# Shaping a minibinder against a bacterial PIN-family toxin

The target is the putative PIN-family toxin component of a bacterial toxin-antitoxin system, possibly a single domain of it: MKVVLDSNIYIAAFSSRGLCSSLFELCLDSTTILISEHIISEVSKNLIKKIKLPADKTNDIIIYLREQCIVKGYKKLSEKVCRDADDDNILALACDNRADYIITGDKDLLVLKKFDLIPIIDPREFWIIIKSKEGNSKNTMN

The starting design is a 64-residue minibinder: QKEVTDEEFFAAEAKLFEILEERGMSEAELEAFLEENFPGDNAQHQMDRRIYVRLWRAYLMIYQ

Computed backbone of the complex, before any changes:
């Protein structure tokens, strides 16, 4: 199973404790996380500027992301879909690399419900899906 | 074996990070913590143990 997490999921995962940090590690355990250079850049910028992490800690996090996730390129969407170009980059990454899920808290993405048959769901919903699937180990995807 | 609720999962996670921040945690201490909170062999407990091992390892890598 291949998943795309938006930039804010990573930022929350490394700036606080709770759902996003546990979800990120659950995704590393049970899925393949696809990440782009654009997402890495956004995470780095926001950890430094908004969260105020020291640059050395931010760099350690970026090294960890590159080691644990699969860095992928993608073709840009042929048409604008979202008002925010960063959201279109998330969609393009997922579509071009055939992700199974897009996980985001962004309401502008969530309102689409799916893109190119790829479900767009919030972190709590995905946590429930993965925990239920792994808990049963059988016949959960029918 | 008793299933772990999401509330119990995140309450135990808060305790894990409290210990890590105060004094750190060895691998042996982590195993004792996991046995206390996730003692069963069922799939849910095994998954929760793996998540916690990953949280612990990531903390040491990033914040040590």
């Amino acid at each position: 199973m291949k998943v795309v997490l938006d930039s804010n999921i990573y930022i929350a995962a490394f700036s606080s404790r709770g759902l996003c940090s546990s979800l990120f590690e659950l995704c590393l355990d049970s899925t393949t996380i696809l990440i782009s250079e654009h997402i890495i850049s956004e995470v780095s910028k926001n950890l430094i500027k908004k969260i105020k992490l020291p640059a050395d800690k931010t760099n350690d996090i970026i090294i960890y992301l590159r080691e644990q996730c699969i860095v992928k390129g993608y073709k840009k969407l042929s048409e604008k879909v979202c008002r925010d170009a960063d959201d279109d980059n998330i969609l393009a990454l997922a579509c071009d690399n055939r992700a199974d899920y897009i996980i985001t808290g962004d309401k502008d993405l969530l309102v689409l419900k799916k893109f190119d048959l790829i479900p767009i769901i919030d972190p709590r919903e995905f946590w429930i899906i993965i925990k239920s699937k792994e808990g049963n180990s059988k016949n959960t995807m029918n | 074996q008793k299933e772990v609720t999401d509330e119990e999962f995140f309450a135990a996670e808060a305790k894990l990070f409290e210990i890590l921040e105060e004094r750190g945690m060895s691998e042996a201490e982590l195993e004792a913590f996991l046995e206390e909170n996730f003692p069963g062999d069922n799939a849910q407990h095994q998954m929760d143990r793996r998540i916690y091992v990953r949280l612990w390892r990531a903390y040491l890598m990033i914040y040590q």

The binder meets a mostly helical surface with its first and third helices. Helix 1 lies against the target's R17–G18 loop, S21, S22 and W127. Helix 3 runs from the target's K131 past L26, D29 and E25 toward Y64. All structures here are models, and every effect on binding is predicted by scoring them rather than measured.

## 1. Positions 47 and 50

Binder M47 packs against the target's L26, K131 and E134, and binder R50 forms a salt bridge with target D29. What follows from M to Q at position 47 with R to H at position 50?

Predicted affinity is lower, so the start remains the working design. Q47 loses L26, and H50 offers D29 only a hydrogen bond. Either the lost hydrophobic contact or the lost charge pair could be responsible.

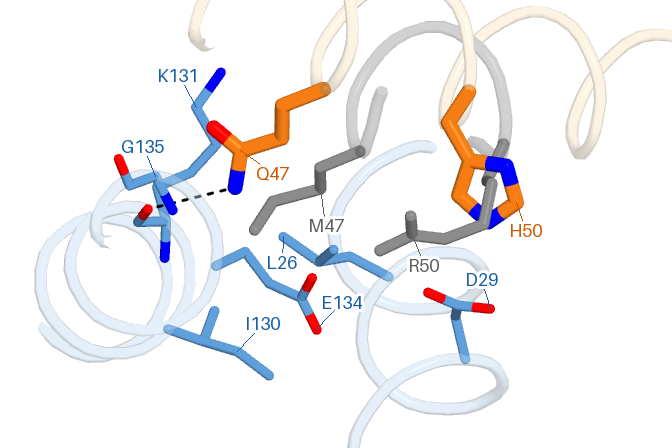
M to Q at 47 and R to H at 50 near target L26, D29, K131 and E134, with old side chains gray, new ones orange and target residues blue. Here and below, any dashes link polar atoms that lie close in one sampled model; only those that persist from model to model count as bonds in the text.

## 2. Position 17

The binder's F17 rests against the target's R17. How does F to Y at position 17 fare?

It is predicted to bind more tightly and becomes the working design. Tyrosine keeps that packing, while binder I51 loses touch with target S22. A more polar ring may suit the charged neighbour, though no new hydrogen bond appears.

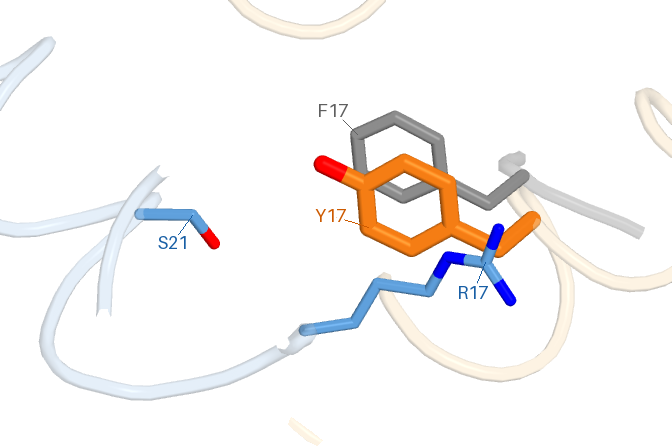
F to Y at 17, with target R17 and S21.

## 3. Positions 44 and 47

Binder Q44 has no steady target contact, while M47 lies on target L26, K131 and E134. What about Q to I at position 44 together with M to L at position 47?

The pair is far inferior by the score and is dropped. The model cannot place the binder reliably, and this round alone cannot say which swap is responsible.

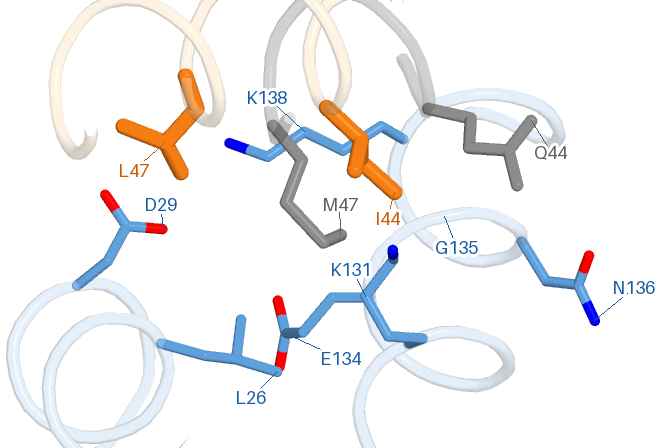
Q to I at 44 and M to L at 47, overlaid on the earlier pose near target L26, K131 and E134.

## 4. Position 44

What does Q to I at position 44 do by itself, at a spot with no lasting hold on the target?

Predicted affinity is much lower, again with no dependable pose, and Q44 stays. This swap suffices for the loss, leaving leucine at 47 unjudged. Contacts offer no explanation, but the β-branched isoleucine may unsettle the binder's own helix.

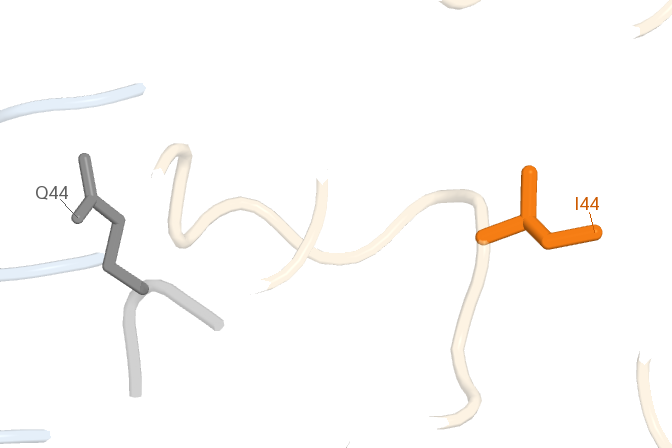
Q to I at 44, overlaid on the earlier pose, with no target residue near enough to draw.

## 5. Position 10

Binder F10 sits against the target's G18, L19 and W127. Where does F to W at position 10 lead?

The variant is predicted to bind more weakly and is set aside. Tryptophan keeps all three partners and even adds a hydrogen bond to target S22, so the contacts do not explain the drop. Perhaps the space fits a phenyl ring best.

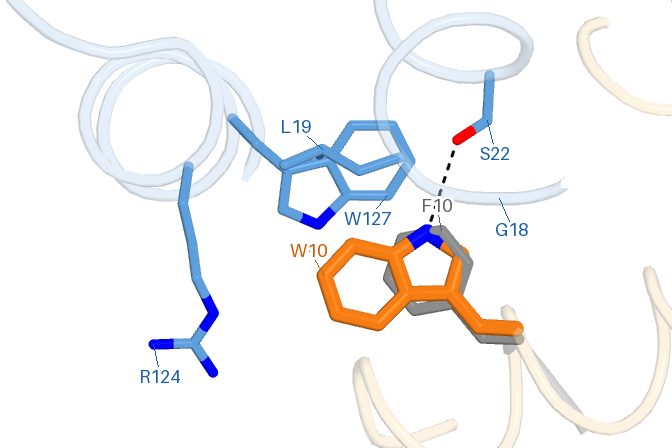
F to W at 10, with target G18, L19, S22 and W127.

## 6. Positions 17 and 54

Binder Y17 packs on target R17. Binder R54 began with a salt bridge to target E25, a hydrogen bond to Q68 and packing on L28 and D29. What comes of Y to Q at position 17 with R to Y at position 54?

Predicted affinity is far lower, and neither swap is kept. No trustworthy pose emerges. An aromatic contact and a charge pair are removed together, so their costs cannot be separated.

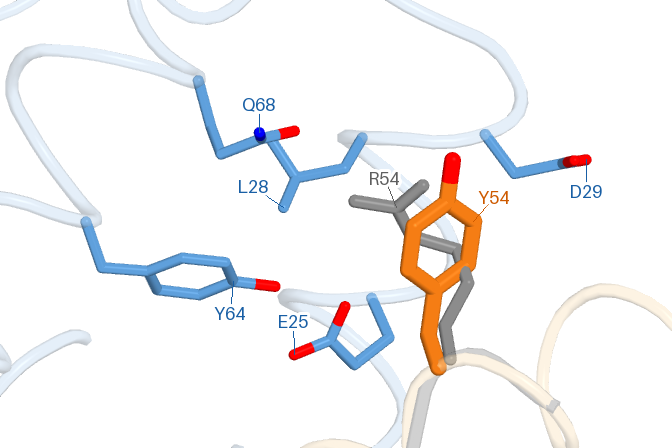
R to Y at 54, overlaid on the earlier pose beside target E25, L28, D29 and Q68.

## 7. Position 13

Binder E13 hydrogen-bonds to the target's S21, S22 and the backbone of G18. What happens with E to Q at position 13?

The swap is superior by the score and joins the working design. Glutamine keeps those bonds and packs against G18, while binder I51 regains target S22. A neutral amide can both donate and accept hydrogen bonds, and probably costs less to bury than a carboxylate.

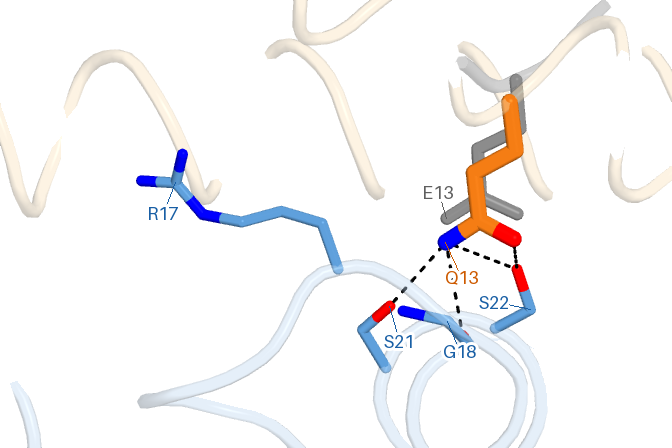
E to Q at 13, with target R17, G18, S21 and S22.

## 8. Position 21

The binder's E21 forms a salt bridge with target R17. What is the effect of E to D at position 21, one carbon shorter?

Predicted affinity is higher, and D21 is carried forward. The bridge survives, although binder D6 loses its bridge to target R124 and binder R54 stops packing on target D29. The contacts do not account for the gain; a shorter side chain may give up less freedom on pairing.

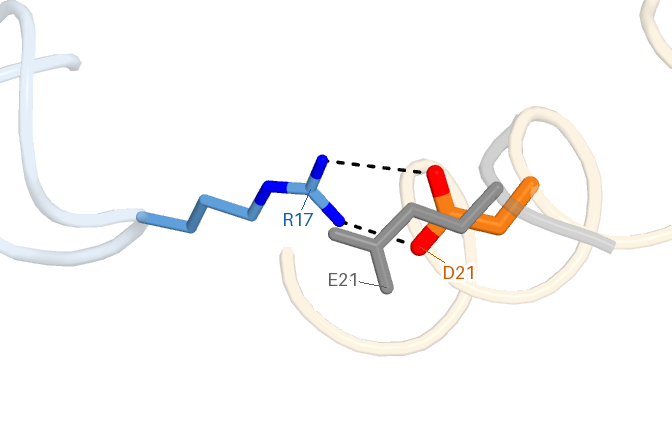
E to D at 21, with target R17.

## 9. Position 54

Binder R54 now pairs with target E25 and packs on E25 and L28. How does R to I at position 54 compare?

It is predicted to bind far more weakly, and arginine stays. The binder has no well-defined placement. Isoleucine lacks the long reach and guanidinium group that probably hold E25.

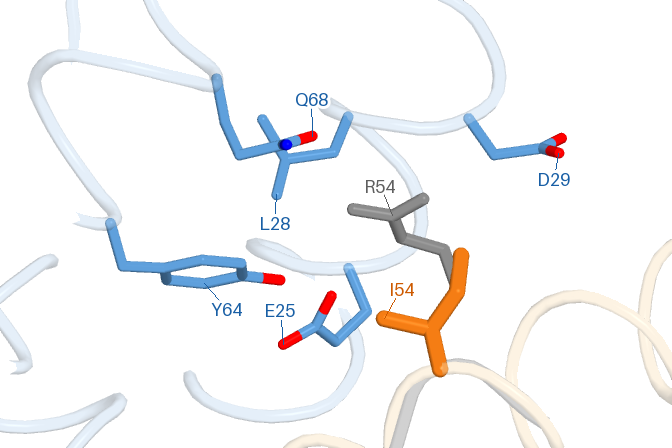
R to I at 54, overlaid on the earlier pose beside target E25, L28 and D29.

## 10. Positions 54 and 62

Further along helix 3 from R54 and its bridge to target E25, binder I62 touches target F14. What do R to M at position 54 and I to K at position 62 bring?

The result is far inferior by the score, with an uncertain pose, and is discarded. Methionine cannot form the bridge, and lysine brings charge to a hydrophobic contact. Either might be enough.

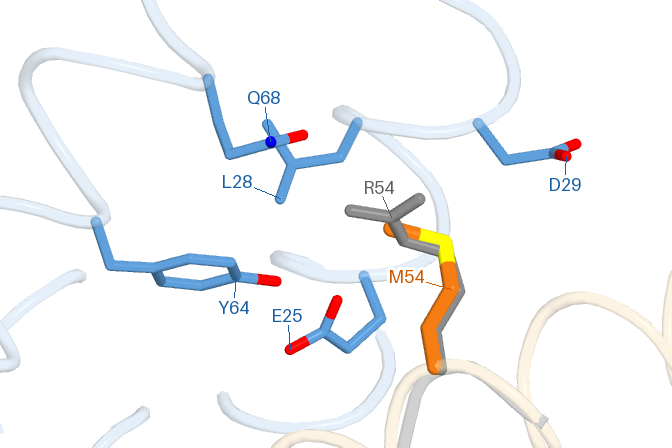
R to M at 54, overlaid on the earlier pose beside target E25, L28 and D29.

## 11. Position 10

Binder F10 still covers target G18, L19 and W127. What does A in its place do, that is, F to A at position 10?

Predicted affinity is much lower, so F10 remains. Alanine makes no steady contact, binder Q13 stops packing on target G18, and binder I51 loses target S22. With both larger and smaller residues scoring lower, phenylalanine seems well matched to this space.

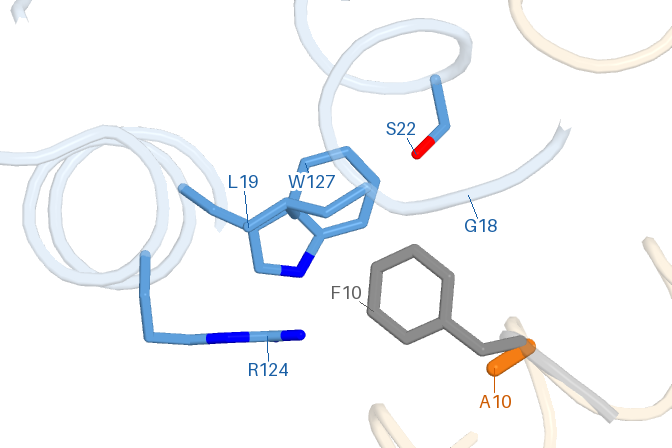
F to A at 10, with target G18, L19 and W127.

## 12. Position 55

Binder L55 lies against the target's S21 and E25. How does L to F at position 55 turn out?

This variant is predicted to bind much more weakly and is not kept. The ring touches target S22 and E25, while binder F9 loses S22 and binder F10 loses target G18 and L19. Extra bulk on helix 3 apparently pushes helix 1 out of place.

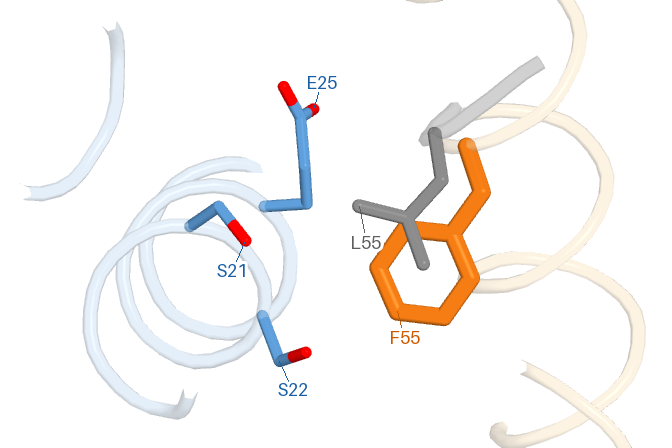
L to F at 55, with target S21, S22 and E25.

## 13. Position 51

Binder I51 packs against target S22 and L26. What results from I to T at position 51?

By the score it is far inferior, so I51 stays. The model finds no convincing arrangement. Threonine is also β-branched but is smaller and polar, and likely covers L26 poorly.

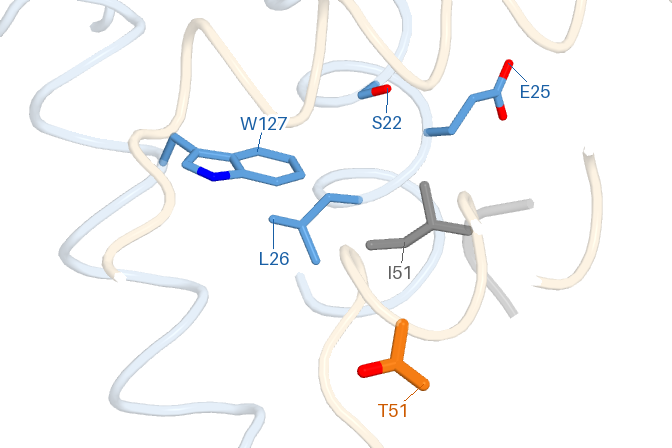
I to T at 51, overlaid on the earlier pose with target S22, E25, L26 and W127.

## 14. Positions 9 and 58

Binder F9 packs on target S22 and W127, while binder A58 only grazes target E25. What about F to Y at position 9 with A to V at position 58?

Predicted affinity is higher, and both enter the working design. Y9 keeps the packing and adds a hydrogen bond to S22, while V58 reaches the target's F14 and Y64. Both changes plausibly help, but neither is tested alone.

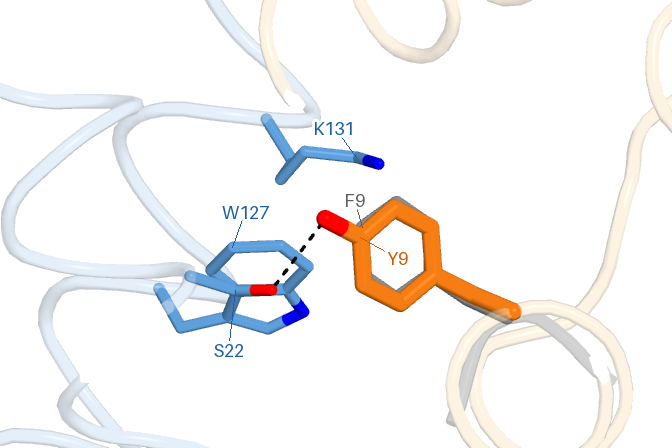
F to Y at 9, with target S22, W127 and K131.

## 15. Position 54

Binder R54 still packs against and pairs with target E25. What follows from R to K at position 54, which retains the positive charge?

Lysine is predicted to bind far more weakly, without a reliable pose, and R54 is retained. Charge alone therefore seems insufficient. Arginine's flat guanidinium, with its several hydrogen-bond donors, is probably what this spot needs.

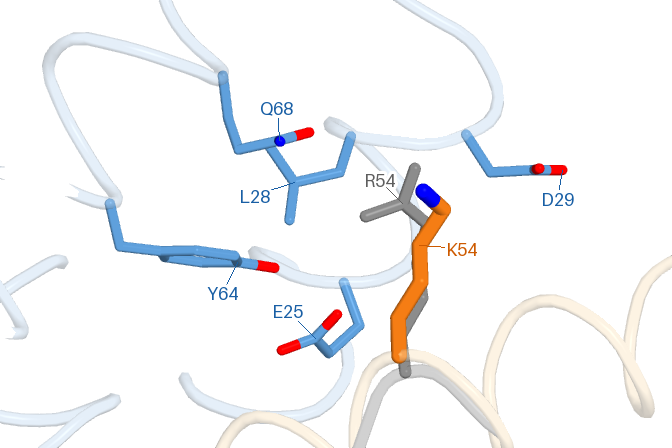
R to K at 54, with target E25, L28 and D29.

## 16. Positions 9 and 21

Binder Y9 contacts target S22 and W127, and binder D21 pairs with target R17. Where do Y to N at position 9 and D to I at position 21 leave the design?

Predicted affinity is far lower, and the working design stands. The pose is unresolved. Losing the ring, the salt bridge or both could explain it.

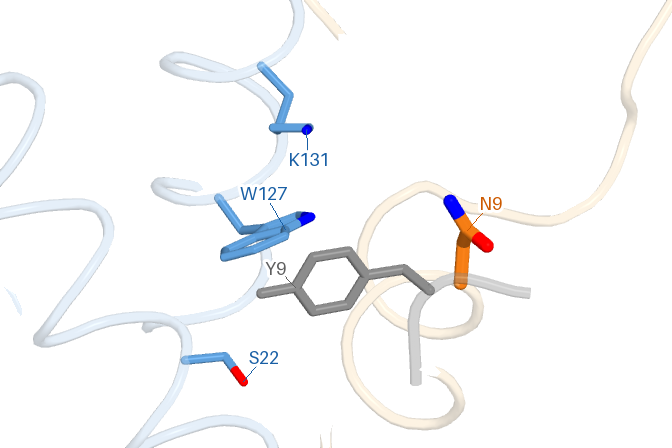
Y to N at 9, with target S22, W127 and K131.

## What this target wants

The best design is the one from round 14, far superior to the start by the score and with a confidently modelled interface. It carries Y9, Q13, Y17, D21 and V58: QKEVTDEEYFAAQAKLYEILDERGMSEAELEAFLEENFPGDNAQHQMDRRIYVRLWRVYLMIYQ

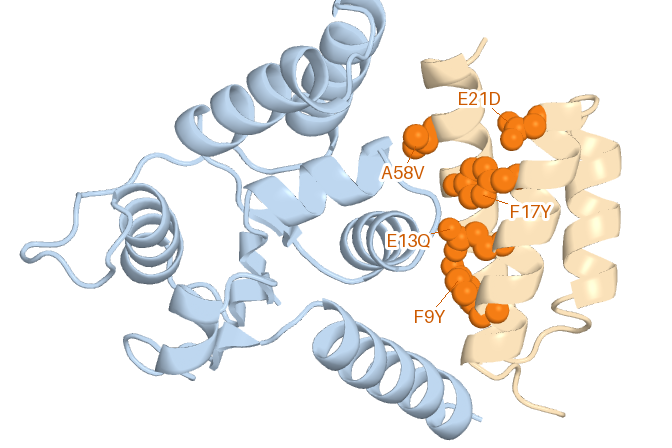
The final complex, with the target pale blue, the binder pale orange and side chains changed from the start as orange spheres.

On binder helix 1, the predictions favor aromatic rings at 9 and 10 against target W127, with phenylalanine specifically at 10. They prefer a neutral amide at 13 for the target's loop backbone and serines, and tyrosine at 17 plus aspartate at 21 for target R17.

On helix 3, they favor arginine at 54 for target E25, isoleucine at 51 against target L26, and leucine at 55. Valine at 58, beside target F14 and Y64, has support only together with binder Y9. Likewise, binder M47 and the bridge from R50 to target D29 are supported only as a pair.

The predictions argue against replacing R54 even with lysine, resizing F10, enlarging L55, or making I51 smaller and polar. They also disfavor isoleucine at 44, where the original glutamine has no steady contact with the target.